Interviewer: The target is a bacterial type II toxin-antitoxin system RelE/ParE family toxin: MRLQVLFEPEARDELRAARDWYEDAQPGLGEDLIVEVETTIERIVRWPELAPRLLVPERSRPVRRAPLRRFPFGLVYVVIEDTLWVLAVAHSRRRPYYWRDCLSP

The starting minibinder is: MARELVREFAEEMKRRILSGEATFEDLVRLYEEYLRRIEETGDPDREDIAFLLLSVGWDFLEAFERGDLEYFR

A model of the two together, with the target as the first chain:
Amino acid sequence: MRLQVLFEPEARDELRAARDWYEDAQPGLGEDLIVEVETTIERIVRWPELAPRLLVPERSRPVRRAPLRRFPFGLVYVVIEDTLWVLAVAHSRRRPYYWRDCLSP
Amino acid sequence: MARELVREFAEEMKRRILSGEATFEDLVRLYEEYLRRIEETGDPDREDIAFLLLSVGWDFLEAFERGDLEYFR
Repeated sequence: MRLQVLFEPEARDELRAARDWYEDAQPGLGEDLIVEVETTIERIVRWPELAPRLLVPERSRPVRRAPLRRFPFGLVYVVIEDTLWVLAVAHSRRRPYYWRDCLSP
Repeated sequence: MARELVREFAEEMKRRILSGEATFEDLVRLYEEYLRRIEETGDPDREDIAFLLLSVGWDFLEAFERGDLEYFR
């Protein structure tokens, strides 16, 4: 039982736009984003039910969101049968390091 | 506060892992318990805090699977 990973066309466009934006800001930073997305997908595929749900649907599968570690984005996804569908690469409204500051003494 | 729940979760995970008796399933159940508690707090930041819990949980589960006990000290 292995999950196939597919991006909806809009999610793919969102990722490419983010990659291009970061690469313009600093060479290599767009590639760092791609690596981070791939790493996050690997974590999701291993434990697809850990991420918090965005919706509590009556008739649809749960939609979940998993944050990237280094970038202010989250992957919005759903699992349908043997496929993990990435529905969006959504920009966070909050700075990514804010979360880590919660653990500082 | 909900933020304190993340610190508590991290400490309880460490205790269970270092005991040598925790299974992977035990640790996943612990994560799910703390996620529920955070969501029940009504804290206006609870969604952000839940994502922090996930990040900590992922790091700990990965270190547990690779057998890296030094990570938890």

Designer: Every structure and binding effect here is a model's prediction, presumably a reasonable guess, but never a measurement.

Interviewer: Going by the predictions, would I regret ordering the binder with p.Ile49Leu and p.Glu65Ile?

Designer: Probably; predicted binding gets worse. In the binder's third helix, Ile49 has no stable contact, while Glu65 forms a salt bridge with target Arg46. The mutant cannot be placed reliably on the target. Losing that charge pair is a plausible cause, but the substitutions come together, so neither can be singled out.

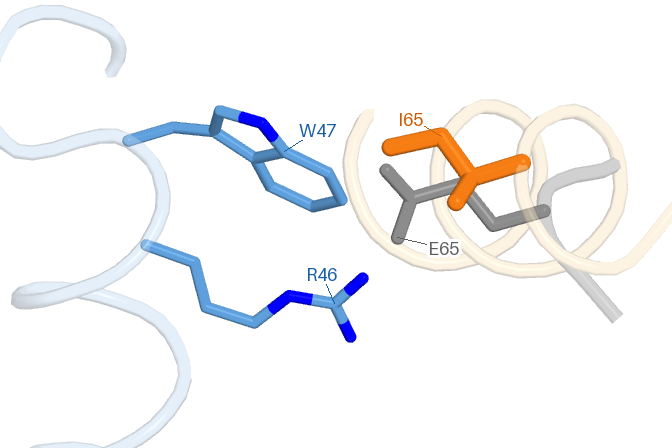
Binder substitution p.Glu65Ile near target Arg46 and Trp47, with the old side chain gray, the new one orange and target residues blue. Here and below, any dashes link polar atoms that lie close in one sampled model; only those that persist from model to model count as bonds in the text.

Interviewer: Quick question: does p.Glu62Pro improve predicted binding?

Designer: No, it is predicted to bind worse. Binder Glu62 lies against target Arg43 and Trp47 and pairs with the arginine's charge. With proline, the model finds no convincing arrangement. Proline removes the charge and lacks the backbone hydrogen a helix needs, so it may also distort the third helix.

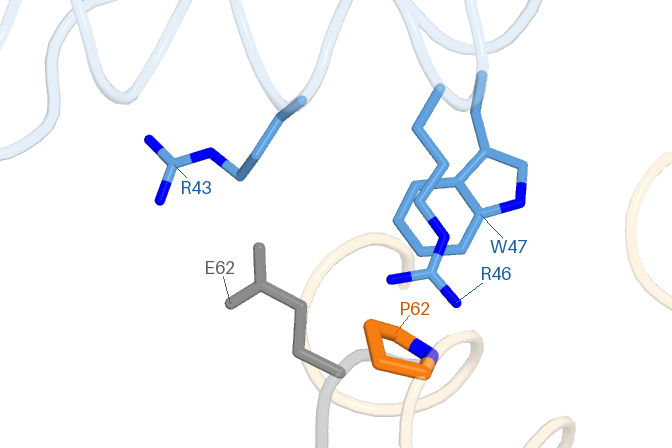
Binder substitution p.Glu62Pro with target Arg43, Arg46 and Trp47.

Interviewer: If the binder carried p.Leu61Tyr, would its modelled binding get stronger?

Designer: No, it would be expected to weaken. Binder Leu61 rests against target Trp47, and the tyrosine mutant's position is uncertain. A longer, rigid ring with a polar tip may not fit where leucine does.

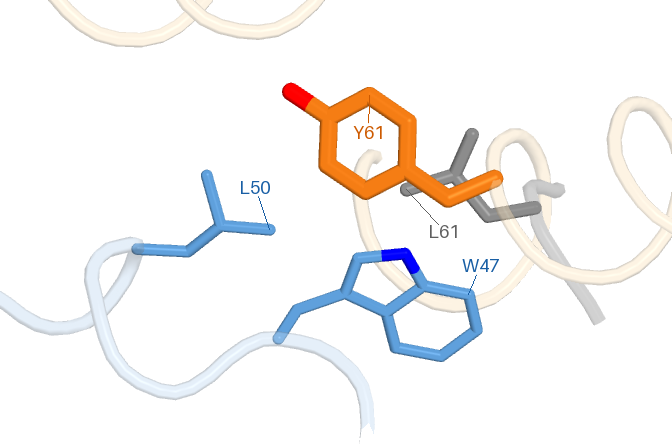
Binder substitution p.Leu61Tyr with target Trp47 and Leu50.

Interviewer: Would p.Arg7Thr be a predicted gain or loss?

Designer: Neither one. Arg7, in the binder's first helix, only grazes target Leu103, and threonine makes no lasting contact. So marginal a touch seems to matter little. The starting design remains the running best.

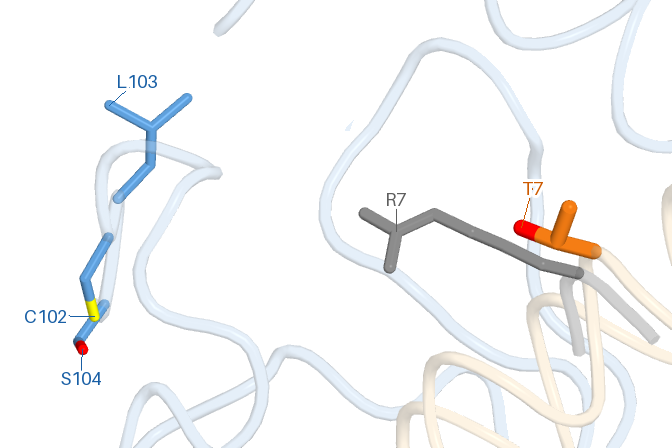
Binder substitution p.Arg7Thr with target Cys102, Leu103 and Ser104.

Interviewer: What is the expected outcome of p.Leu52Trp?

Designer: Probably unchanged binding. Leu52, in the binder's third helix, sits against target Trp99 and Leu103, whereas tryptophan meets target Tyr97 instead. It appears to trade one hydrophobic contact for another, and the substitution is not kept.

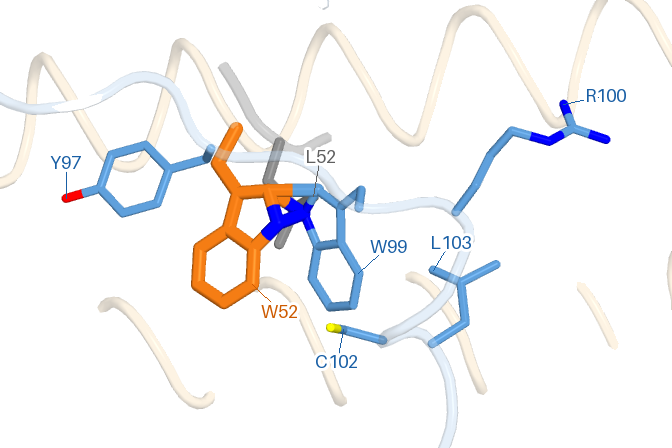
Binder substitution p.Leu52Trp with target Tyr97, Trp99 and Leu103.

Interviewer: Is p.Trp58Leu something the predictions say I'd regret?

Designer: Probably; modelled binding declines. Binder Trp58 reaches from the third helix across target Thr40, Arg43, Ile44, Trp47 and Ala66. With leucine, no dependable complex emerges. Leucine is hydrophobic too, but presumably too small to cover what the broad indole ring does.

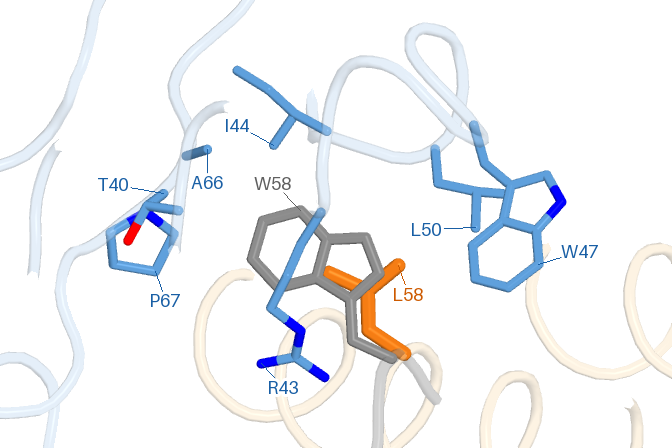
Binder substitution p.Trp58Leu with target Thr40, Arg43, Ile44, Trp47 and Ala66.

Interviewer: Do p.Tyr31Trp and p.Ala50Ile together raise predicted binding?

Designer: No, the mutant is predicted to bind worse. Tyr31, in the binder's second helix, leans on target Leu50 and hydrogen-bonds to its backbone, while binder Ala50 just brushes target Pro52. The mutant has no trustworthy placement. Tryptophan lacks the hydroxyl and isoleucine adds bulk, so either could be responsible.

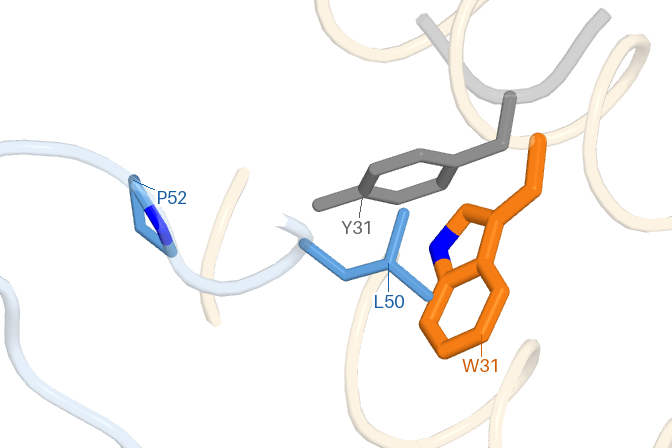
Binder substitution p.Tyr31Trp with target Leu50 and Pro52.

Interviewer: With p.Ser55Phe, would binding get stronger in the model?

Designer: Yes, it is predicted to get much stronger. Ser55, in the binder's third helix, hardly reaches target Arg69. Phenylalanine settles against target Pro67, Leu68 and Arg69, where a strand runs into a loop. Its ring probably buries surface that the small serine leaves uncovered. This becomes the running best.

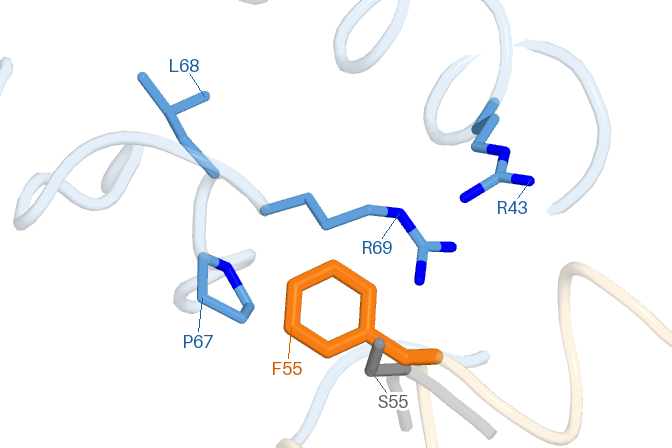
Binder substitution p.Ser55Phe with target Pro67, Leu68 and Arg69.

Interviewer: On that background, is p.Tyr31Ser a gain or a loss?

Designer: A large predicted loss. Binder Tyr31 offers both its ring and a hydrogen bond to target Leu50, and with serine the model cannot settle on a binding mode. Serine has a hydroxyl too, but is probably too short to deliver it to that backbone.

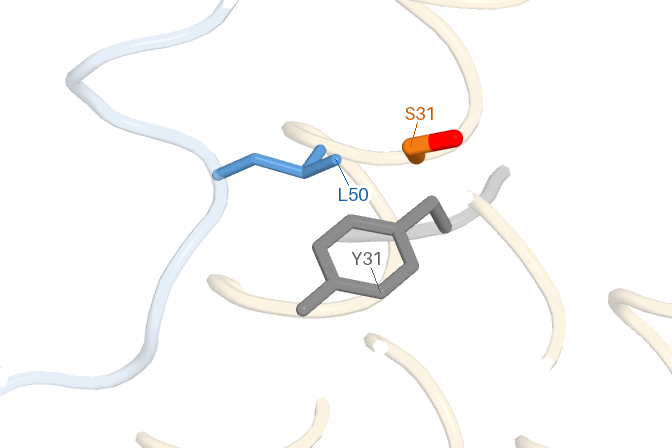
Binder substitution p.Tyr31Ser with target Leu50.

Interviewer: What is expected of p.Trp58Leu now that the binder has Phe55?

Designer: Probably greatly diminished binding. In the running best, Trp58 contacts target Arg43, Trp47 and Ala66, and the leucine mutant again lacks a reliable placement. The ring at binder position 55 apparently cannot stand in for this one.

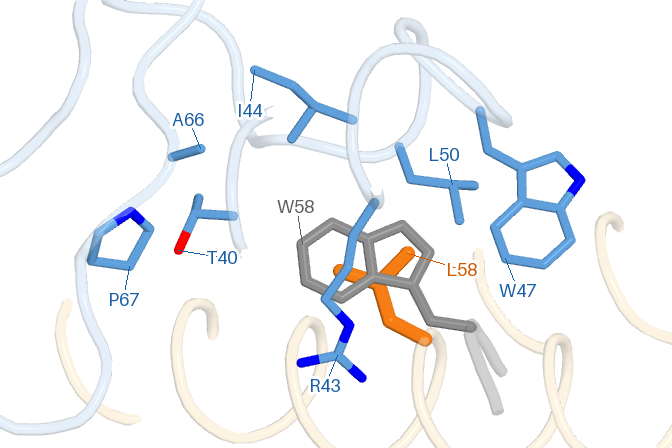
Binder substitution p.Trp58Leu with target Arg43, Trp47, Ala66 and neighbors.

Interviewer: Would I regret ordering p.Phe51Gln with p.Glu65Trp?

Designer: Probably; predicted binding falls. Phe51, in the binder's third helix, touches target Pro52, Arg65 and Pro67, and glutamine keeps only Pro67. Binder Glu65 pairs with target Arg46 and lies against Trp47, but tryptophan holds neither. The binder shifts, and its Leu54 picks up target Pro67. The lost contacts may explain the decline, though the blame cannot be divided between the substitutions.

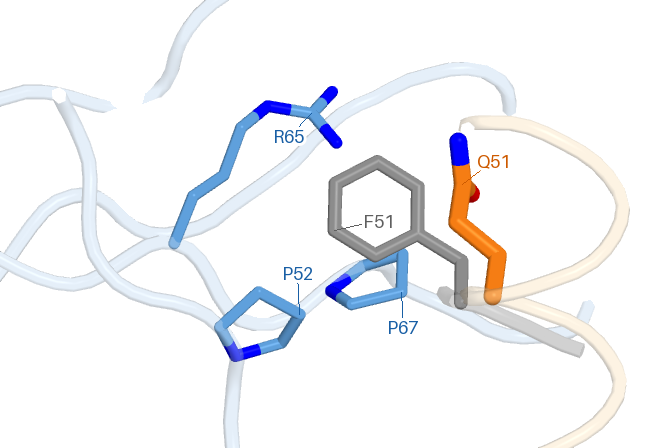
Binder substitution p.Phe51Gln with target Pro52, Arg65 and Pro67.

Interviewer: Quickly, do p.Leu54Phe and p.Asp59Gln help predicted binding?

Designer: No, the mutant is predicted to bind far worse. In the binder's third helix, Leu54 nestles against target Leu50 and Ala51, and Asp59 forms salt bridges with target Arg43 and Arg69. How the mutant sits is unresolved. Phenylalanine could crowd the target loop, and neutral glutamine cannot form salt bridges; either or both may matter.

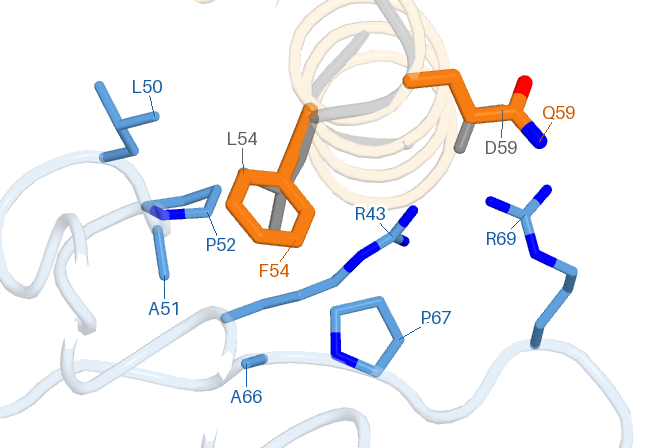
Binder substitutions p.Leu54Phe and p.Asp59Gln, overlaid on the running best's pose, with target Arg43, Leu50, Ala51 and Arg69.

Interviewer: If the binder carried p.Phe51Asp, would its predicted binding strengthen?

Designer: Yes, it is expected to. Binder Phe51 lies against target Pro52, Arg65 and Pro67. Aspartate keeps Pro67 and forms a salt bridge with Arg65, while binder Leu35 now meets target Pro52. The charge pair seems worth more than the ring, and it is something the earlier glutamine cannot offer, although that mutant also carries another substitution. This is the new running best.

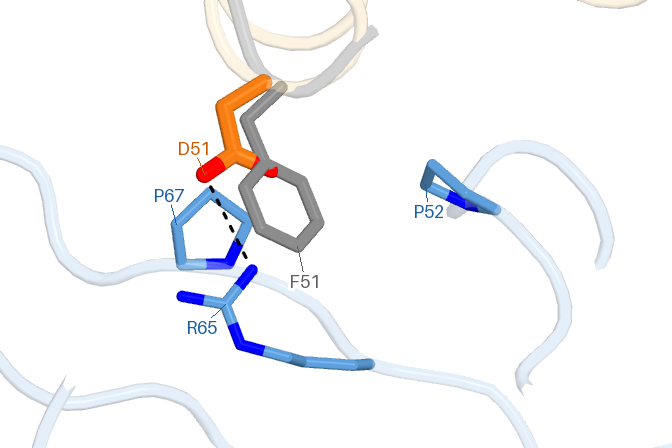
Binder substitution p.Phe51Asp with target Pro52, Arg65 and Pro67.

Interviewer: Would p.Glu47Asp be a gain or a loss in the model?

Designer: Neither; predicted binding stays about the same. At this position in the binder's third helix, neither acid engages the target consistently, so shortening the side chain presumably changes little. Glu47 stays.

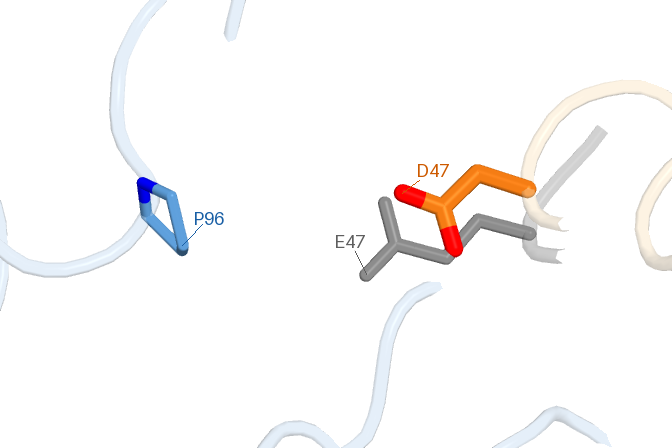
Binder substitution p.Glu47Asp with target Pro96.

Interviewer: What is the expected outcome of p.Tyr31Ser with Asp51 in place?

Designer: Probably diminished binding. Serine loses the hydrogen bond to the backbone of target Leu50 and only skims that residue. This time the complex keeps a defined arrangement, with binder Trp58 gaining target Leu50 and binder Glu62 gaining target Arg43. Those contacts apparently do not make up for the tyrosine, which stays.

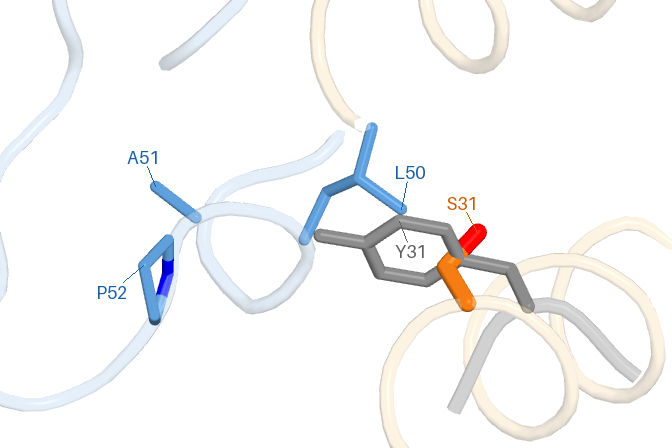
Binder substitution p.Tyr31Ser with target Leu50, Ala51 and Pro52.

Interviewer: Are p.Phe24Ile and p.Asp26Glu something I'd regret ordering?

Designer: No, together they improve predicted binding. Both are in the binder's second helix. Phe24 rests on target Trp47, which isoleucine scarcely reaches, and neither acid at position 26 has a stable target contact. Elsewhere, binder Trp58 gains target Thr40 and binder Glu62 gains packing against target Arg43. The third helix may seat better, but the substituted residues' own contacts don't explain the gain, and neither can take sole credit. Both are kept.

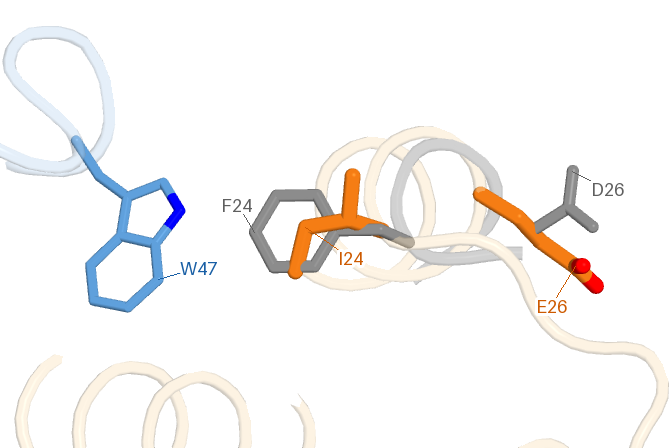
Binder substitutions p.Phe24Ile and p.Asp26Glu with target Trp47.

Interviewer: Which design comes out best overall?

Designer: That last mutant, combining p.Phe24Ile, p.Asp26Glu, p.Phe51Asp and p.Ser55Phe. It is predicted to bind far better than the start, and its interface is modelled with confidence.

Its sequence is: MARELVREFAEEMKRRILSGEATIEELVRLYEEYLRRIEETGDPDREDIADLLLFVGWDFLEAFERGDLEYFR

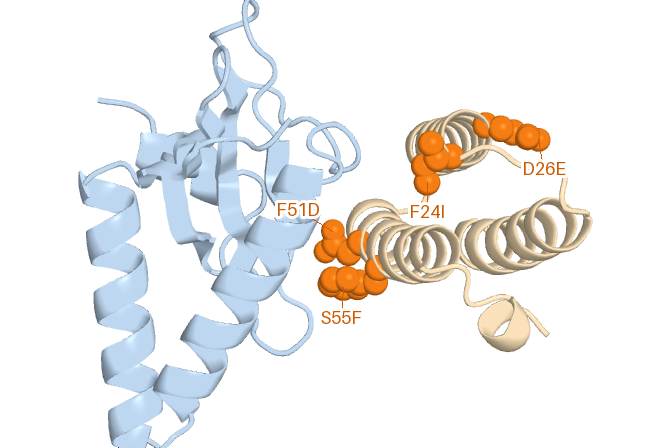
The whole final complex, with the target pale blue, the binder pale orange and side chains that differ from the start as orange spheres.

Interviewer: So what does this target want from a binder?

Designer: The predictions favor a helix with a hydrophobic center and acids that meet the target's arginines. At binder position 58 they favor tryptophan, spanning target Thr40, Arg43, Trp47 and Ala66, and at 55 phenylalanine, covering target Pro67 through Arg69. Binder Leu54 lies against target Leu50, Ala51 and Pro67, and Leu61 against target Trp47. From the second helix, Tyr31 supplies a ring and a hydrogen bond to target Leu50, while Leu35 meets target Pro52.

Around that center, binder Asp51 pairs with target Arg65, Asp59 with Arg43 and Arg69, Glu62 with Arg43, and Glu65 with Arg46. The case for keeping Asp59, Glu65 and Leu54 is less direct, since they change only in double mutants.

The predictions argue against shrinking binder Trp58 or Tyr31, putting tyrosine at 61 or placing proline at 62, and suggest caution about neutralizing the paired acids. The substitutions at binder positions 7, 47 and 52 make little difference. The clearest predicted gains come from covering open target surface with a ring and giving a nearby arginine an acidic partner.